The target, arsenate reductase (glutaredoxin) from Bacteroidota: MIIYYNPRCSKCREAKELLEDNKCDFEIRDYLSIPPSKKEIKDLLDKLGVLAYDIIRKKESLFLEKYSDKKYTNTQWIKILSENPILMERPIVVDGEKAVVGRPPVLILDLLNRSKRKK

The starting binder, a 123-residue nanobody: EVQLVESGGGLVQPGGSLRLSCAASGFTSLTLSNIGWVRRAPGKGEELVARLYGLNGITYYADSVKGRFTISADISKNTAYLQMNSLRVEDTAVYYCARASGFDLSIETFYIWGQGTLVTVSS

Predicted starting complex, target first:
């Protein structure tokens, strides 16, 4: 289990607490210090089941200044995210082949419940 | 050009059921990933009723509809659905299909809207 984590984000701290309270064994992904590659982002989007545009933080000043009036393909948005990790929405929790954006953080419980409910 | 078209509204008695459809055009299959249903009742503002969080089975429901409404997607038909069971008079509203560009529950995150379909629950 992996959490894409920013300690300055209250939703990230709340999500981490939920994982700890549920006694989950998880790794912290410091995506701001070590930006994810295009491949890592593509794999993450497949697990989330969303477009790259859906995980862009659209209130971020960089987005508003450079990207808000632009139309890009999904592949181009993936490249932009890999180059500008500050634009990536957080927290994201990955468990095996599935992921969730923890906004609100209680959505992480749905991910944990599905991991417990094997076929 | 991306378009959402709702259908399935109508008149139904309390306790009845309806299924709303939201056909997407001009999209890839991932476009259904953040589809939601917003309703506007007479004299009230807009309420997010249900939404998908991606295509991995994670959903949101308003407390007013939990256990009664089910949102789903059929990727092969490029269509999202809202199954509405145990309908009540207070469910009377125009129901809009919309797509969010983020993960906040606020109505402002929805940037593509359908035309709406009227649901009337009356005896």
């Amino acid at each position: 289990m992996i959490i894409y984590y920013n300690p300055r984000c209250s939703k990230c701290r709340e999500a981490k607490e939920l994982l700890e309270d549920n006694k989950c064994d998880f790794e912290i992904r410091d995506y701001l210090s070590i930006p994810p590659s295009k491949k890592e982002i593509k794999d993450l989007l497949d697990k989330l089941g969303v477009l790259a545009y859906d995980i862009i933080r659209k209130k971020e000043s960089l987005f508003l200044e450079k990207y808000s009036d632009k139309k890009y393909t999904n592949t181009q948005w993936i490249k932009i995210l890999s180059e500008n990790p500050i634009l990536m929405e957080r927290p994201i929790v990955v468990d095996g082949e599935k992921a969730v954006v923890g906004r609100p953080p209680v959505l992480i419980l749905d991910l944990l419940n599905r991991s417990k409910r094997k076929k | 050009e991306v378009q959402l078209v709702e259908s399935g509204g109508g008149l139904v008695q309390p306790g009845g059921s309806l299924r709303l459809s939201c056909a997407a055009s001009g999209f890839t299959s991932l476009t259904l990933s953040n589809i939601g249903w917003v309703r506007r009742a007479p004299g009230k503002g807009e309420e997010l009723v249900a939404r998908l969080y991606g295509l991995n089975g994670i959903t949101y429901y308003a407390d007013s509809v939990k256990g009664r409404f089910t949102i789903s997607a059929d990727i092969s038909k490029n269509t999202a659905y809202l199954q509405m069971n145990s309908l009540r008079v207070e469910d009377t509203a125009v129901y809009y299909c919309a797509r969010a560009s983020g993960f906040d529950l606020s109505i402002e995150t929805f940037y593509i809207w359908g035309q709406g379909t009227l649901v009337t629950v009356s005896s």

The site spanned the target's helix and loop residues from Lys47 to Lys59, a strand from Ala99 to Val101, and a loop and helix around Pro104 and Leu107. It mixed hydrophobic side chains with accessible backbone and the acidic Asp54, and all three of the binder's CDR loops reached it. Numbering runs sequentially along each chain, without an antibody scheme.

All structures and outcomes here were computed, and none was tested experimentally. The starting binder served as the first lead.

## Candidate 1: Leu30Lys + Ser33Gly

In CDR1, Leu30 rested against the target's Leu51, while Ser33 grazed its Gly49, Val50, Leu51 and Asp54. With both replacements, the predicted association was favored over the start, making this the current lead.

Lys30 lay along target Leu45, Asp46 and Gly49 through Leu51, forming a salt bridge with Asp46. That charge pair may have outweighed the loss of a hydrogen bond from binder Asn34 to target Asp54, though neither replacement was tested alone.

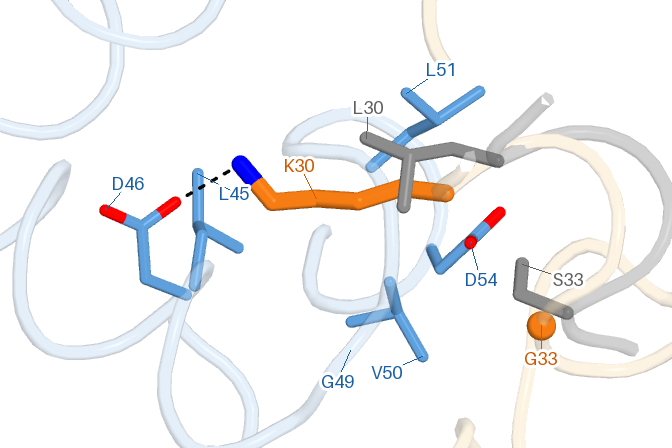
Leu30Lys + Ser33Gly near target Asp46, Gly49 and Leu51, with old side chains gray, new ones orange and target residues blue. Dashes in these pictures mark polar contacts in a single prediction; a bond that most other predictions lack is treated as absent in the text.

## Candidate 2: Gly57Pro + Gly102Arg

The backbone of Gly57 in CDR2 hydrogen-bonded to target Arg114, and Gly102 in CDR3 brushed target Asp54. With these replacements, the binder was expected to bind far less tightly than the current lead.

No reliable bound arrangement emerged. Glycine permits backbone shapes that other residues resist, so either loop may have been strained.

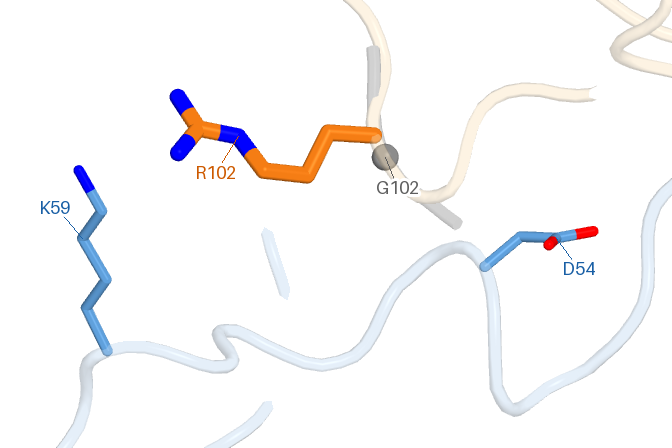
Gly102Arg beside target Asp54 and Lys59.

## Candidate 3: Leu55Arg + Phe103Leu

Leu55 in CDR2 shared a backbone hydrogen bond with target Leu48 and touched Gly49. Phe103 in CDR3 sat against target Val50, Asp54, Ile55 and Val101. When this pair was tried, modelled binding dropped sharply.

The binder could not be placed with confidence. Leucine may have filled the largely hydrophobic patch less well than the aromatic ring, but the arginine could also have contributed.

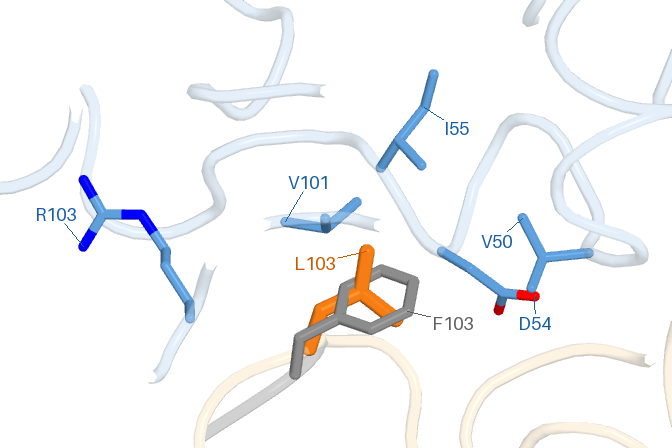
Phe103Leu among target Val50, Asp54, Ile55 and Val101.

## Candidate 4: Asn56Ser + Phe103Val

Asn56 in CDR2 hydrogen-bonded to the backbone of target Lys47 and Ala99, while Phe103 covered its hydrophobic patch. The pair was worth a look because it severely impaired predicted binding.

There was no dependable pose to inspect. Both side chains became shorter, and perhaps no longer reached their partners.

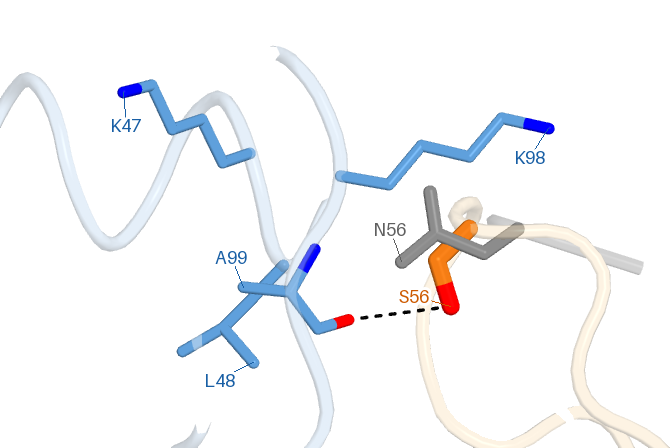
Asn56Ser near target Lys47, Leu48, Lys98 and Ala99.

## Candidate 5: Asn34Gln + Tyr53Met

Asn34 in CDR1 only skimmed target Val50 and Asp54, and the binder's Tyr53 in CDR2 leaned on target Leu107. For this candidate, the computed association was favored over the current lead, and both replacements were carried forward.

Gln34 settled against Val50 and Asp54, and Met53 kept the Leu107 contact. Binder Leu55 and Asn56 gained hydrogen bonds to the backbone of target Gly49 and Leu48, respectively, although CDR3 lost some packing. Glutamine's extra reach may have helped, or flexible methionine may have let CDR2 seat better.

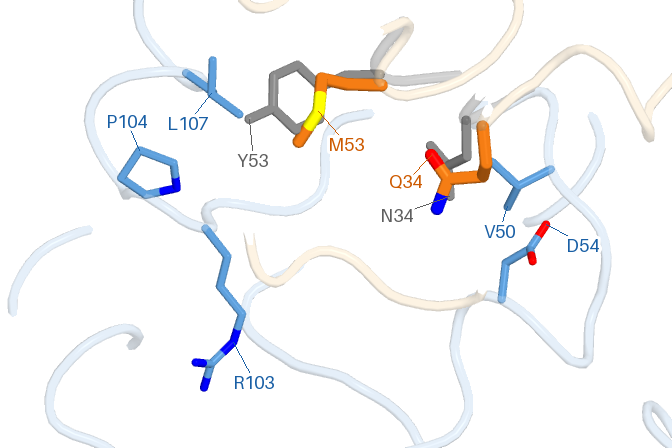
Asn34Gln + Tyr53Met with target Val50, Asp54 and Leu107.

## Candidate 6: Lys30Leu + Asn56Leu

Binder Lys30 paired with target Asp46, and Asn56 now hydrogen-bonded to the target backbone at Lys47, Leu48 and Ala99. With leucine at both positions, the binder was expected to bind much less tightly.

Its placement was uncertain. A leucine side chain can form neither a salt bridge nor a hydrogen bond, so either loss could have mattered.

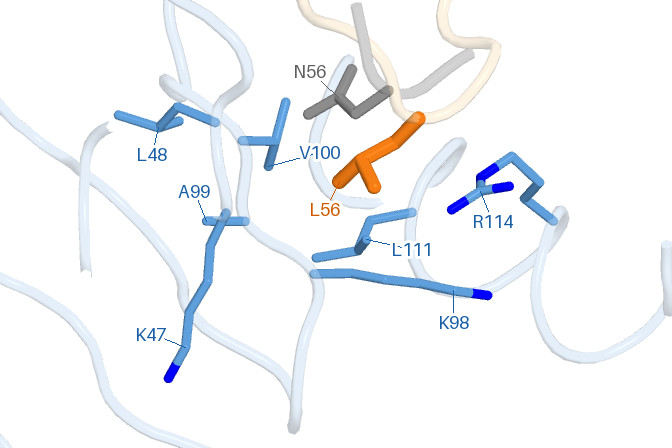
Asn56Leu near target Lys47, Leu48, Ala99 and Arg114.

## Candidate 7: Gln34Arg + Asn56Ile

Binder Gln34 touched target Val50 and Asp54, while Asn56 linked two stretches of target backbone. On trying these replacements, predicted binding fell steeply.

No trustworthy complex resulted. Isoleucine probably left those backbone groups without a partner, and arginine may have been too bulky despite the negative charge nearby.

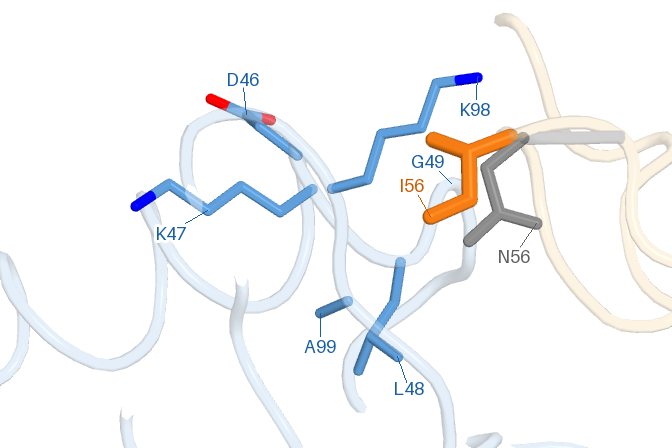
Asn56Ile, laid onto the earlier design's pose, near target Lys47, Leu48 and Ala99.

## Candidate 8: Asn56Trp + Ile58Leu

Close to Asn56 and its hydrogen bonds, Ile58 in CDR2 lay against target Val100, Leu107 and Asp110. This candidate merited attention because it greatly weakened modelled binding.

Again the pose was unresolved. Tryptophan may not have fitted where a small amide had, though the altered branching at binder position 58 could share the blame.

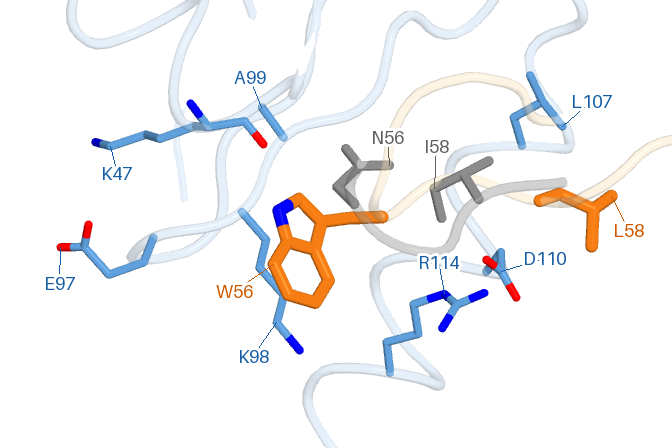
Asn56Trp + Ile58Leu with target Lys47, Ala99, Leu107 and Asp110.

## Candidate 9: Lys30Leu + Gly33Ser

These replacements restored two starting residues in CDR1. Lys30 had contacted target Asp46, Val50 and Leu51, while Gly33 had scarcely reached target Gly49. The predicted association was favored over the current lead, and this candidate took its place.

Leu30 gave up the salt bridge and covered Gly49, Val50 and Leu51, while Ser33 took over the Val50 contact from binder Gln34. The opposite swap had helped in candidate 1, suggesting that the preference here depended on whether Gln34 and Met53 were present. The result also made Asn56Leu the likelier problem in candidate 6.

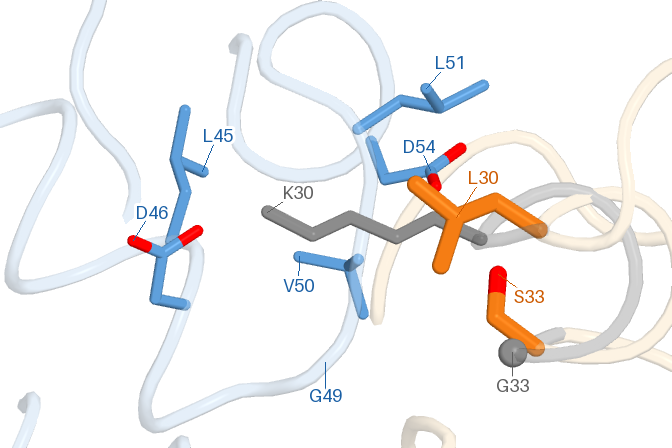
Lys30Leu + Gly33Ser beside target Asp46, Gly49, Val50 and Leu51.

## Candidate 10: Asn56Glu + Ser101Gly

Binder Asn56 still held the target backbone. Ser101 in CDR3 touched the target's Tyr53 and bonded through its own backbone to target Lys58. With both replaced, the binder was expected to bind far less tightly.

Glu56 traded the asparagine's hydrogen bonds for contacts with target Arg114, including a salt bridge. Gly101 kept the Lys58 bond but lost Tyr53. The new charge pair apparently could not make up for these losses.

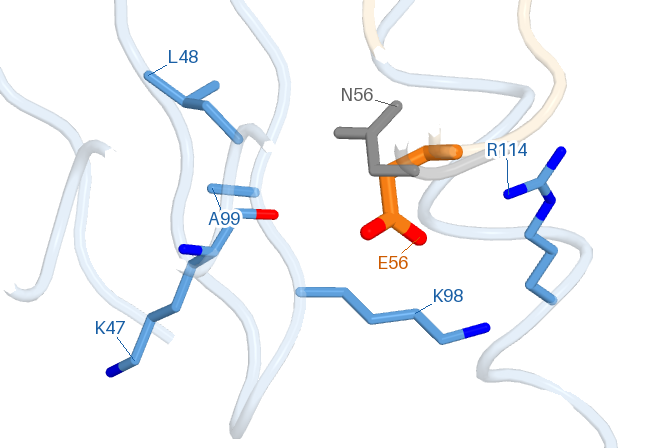
Asn56Glu with target Lys47, Leu48, Ala99 and Arg114.

## Candidate 11: Leu30Lys + Leu55Arg

Binder Leu30 covered the target loop from Gly49 to Leu51, and Leu55 bonded backbone to backbone with Gly49. When both became positively charged, computed binding dropped.

Lys30 regained the salt bridge to target Asp46. However, the backbone bond from Arg55 shifted to target Leu48, and binder Asn56 lost its own bond to that residue. This rearrangement may have cost more than the bridge supplied.

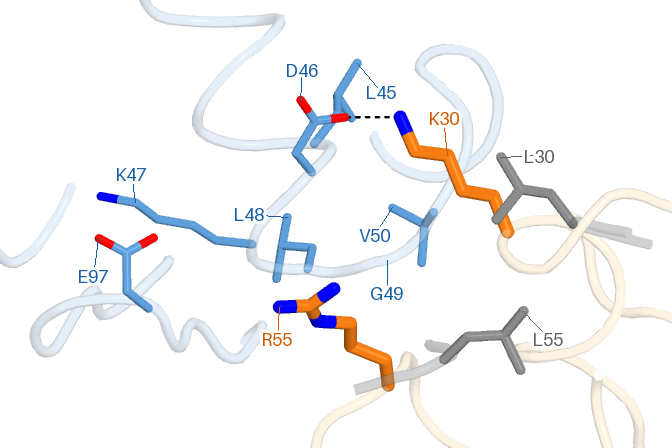
Leu30Lys + Leu55Arg near target Asp46, Leu48 and Gly49.

## Candidate 12: Leu30Ile + Arg99Leu

Binder Leu30 lay across that same loop, and Arg99 in CDR3 formed a salt bridge with target Asp54. The pair deserved a look because it impaired predicted binding.

Ile30 reached only target Leu51, and Leu99 made no lasting contact. Binder Gln34 gained a hydrogen bond to Asp54, but binder Asp104 lost its salt bridge to target Lys59. Both thinner packing and lost charge pairing were plausible causes.

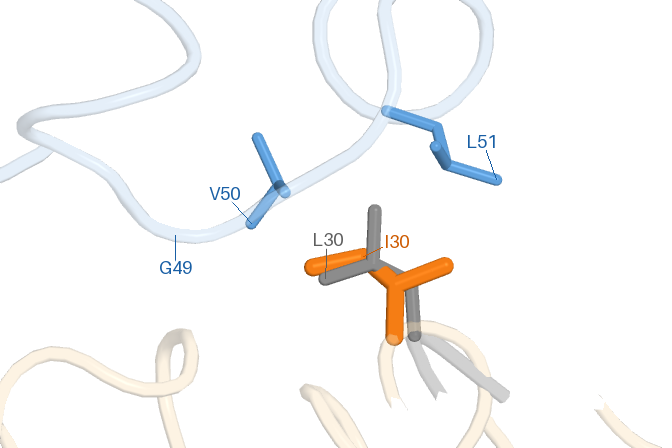
Leu30Ile beside target Gly49, Val50 and Leu51.

## Candidate 13: Thr59Ile + Leu105Arg

Thr59 in CDR2 lightly touched target Leu107 and Asp110, and Leu105 in CDR3 rested on target Pro104. The modelled association of this candidate was strongly disfavored relative to the current lead.

Ile59 found no consistent partner, while Arg105 stayed on Pro104. Binder Ser33 lost target Val50, and binder Asn56 lost its bond to target Lys47. These modest changes did not clearly explain so large a decline.

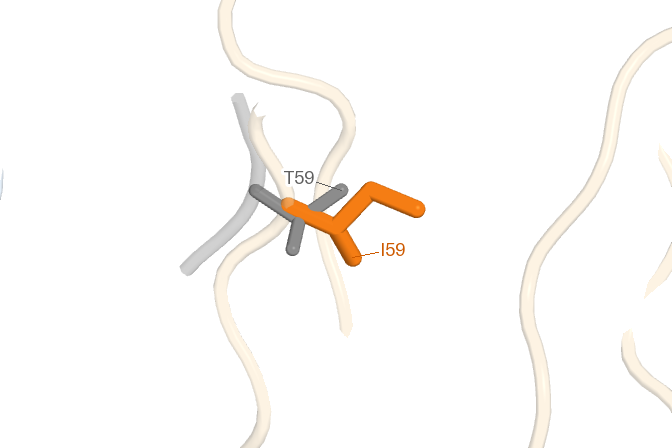
Thr59Ile, with no target residue close enough to be drawn.

## Candidate 14: Leu30Lys + Leu55Ser

Both binder leucines met target Gly49, Leu30 by packing and Leu55 through its backbone. With lysine and serine in their places, much weaker binding was expected than for the current lead.

As in candidate 11, Lys30 paired with target Asp46, and the hydrogen bond to target Leu48 passed from binder Asn56 to residue 55. The two candidates differed only at 55, so serine's larger setback suggested that side chain bulk mattered there.

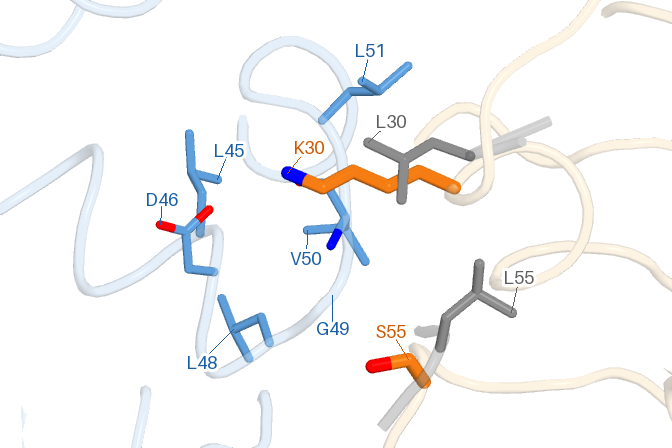
Leu30Lys + Leu55Ser with target Asp46, Leu48, Gly49 and Val50.

## Candidate 15: Ser101Tyr + Leu105Trp

In CDR3, Ser101 contacted target Tyr53 and Lys58, and Leu105 met target Pro104. When aromatic residues were tried at both positions, predicted binding fell substantially.

Those contacts survived, Trp105 added a hydrogen bond to the backbone of target Arg103, and both it and binder Phe103 pressed against that residue. The contacts did not account for the result, although the larger rings may have strained the loop.

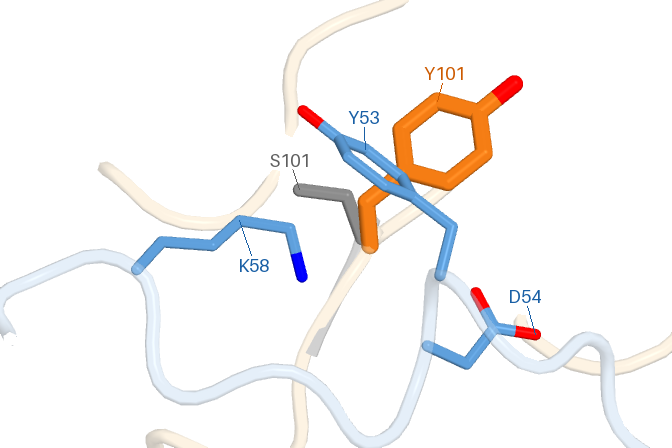
Ser101Tyr near target Tyr53, Asp54 and Lys58.

## What the predictions favored

The best design overall was candidate 9: EVQLVESGGGLVQPGGSLRLSCAASGFTSLTLSQIGWVRRAPGKGEELVARLMGLNGITYYADSVKGRFTISADISKNTAYLQMNSLRVEDTAVYYCARASGFDLSIETFYIWGQGTLVTVSS

It differed from the start only by Asn34Gln + Tyr53Met, yet was predicted to bind far better. Confidence in its modelled interface was moderate.

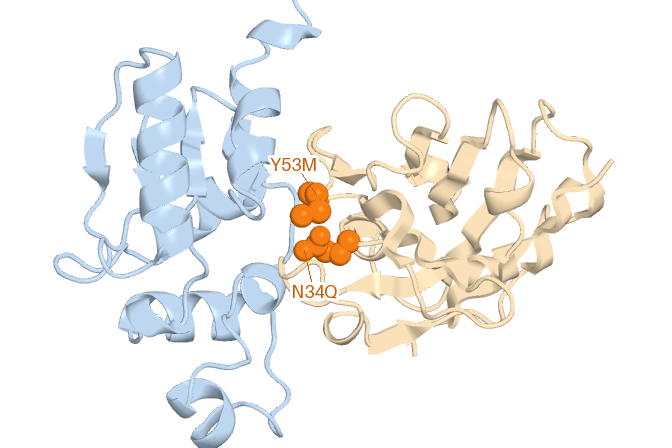
The whole final complex, with the target pale blue, the binder pale orange and the changed side chains, Gln34 and Met53, as orange spheres.

The predictions favored a binder with a small amide, Asn56, bonding to the target backbone at Lys47, Leu48 and Ala99. Every candidate replacing it or the aromatic Phe103 fared much worse, although each carried a second replacement. Around target Asp54, the preferred binder offered Gln34, Phe103 and a positive Arg99. Its hydrophobic Leu30, Met53, Ile58 and Leu105 met target Leu51, Leu107, Val100 and Pro104, respectively.

On the same paired evidence, the predictions favored keeping the binder's Leu55, Thr59, small Ser101 and glycines at 57 and 102. They argued against adding bulky rings at 101 and 105 together, and against gaining a salt bridge at the expense of Asn56's hydrogen bonds to the target backbone.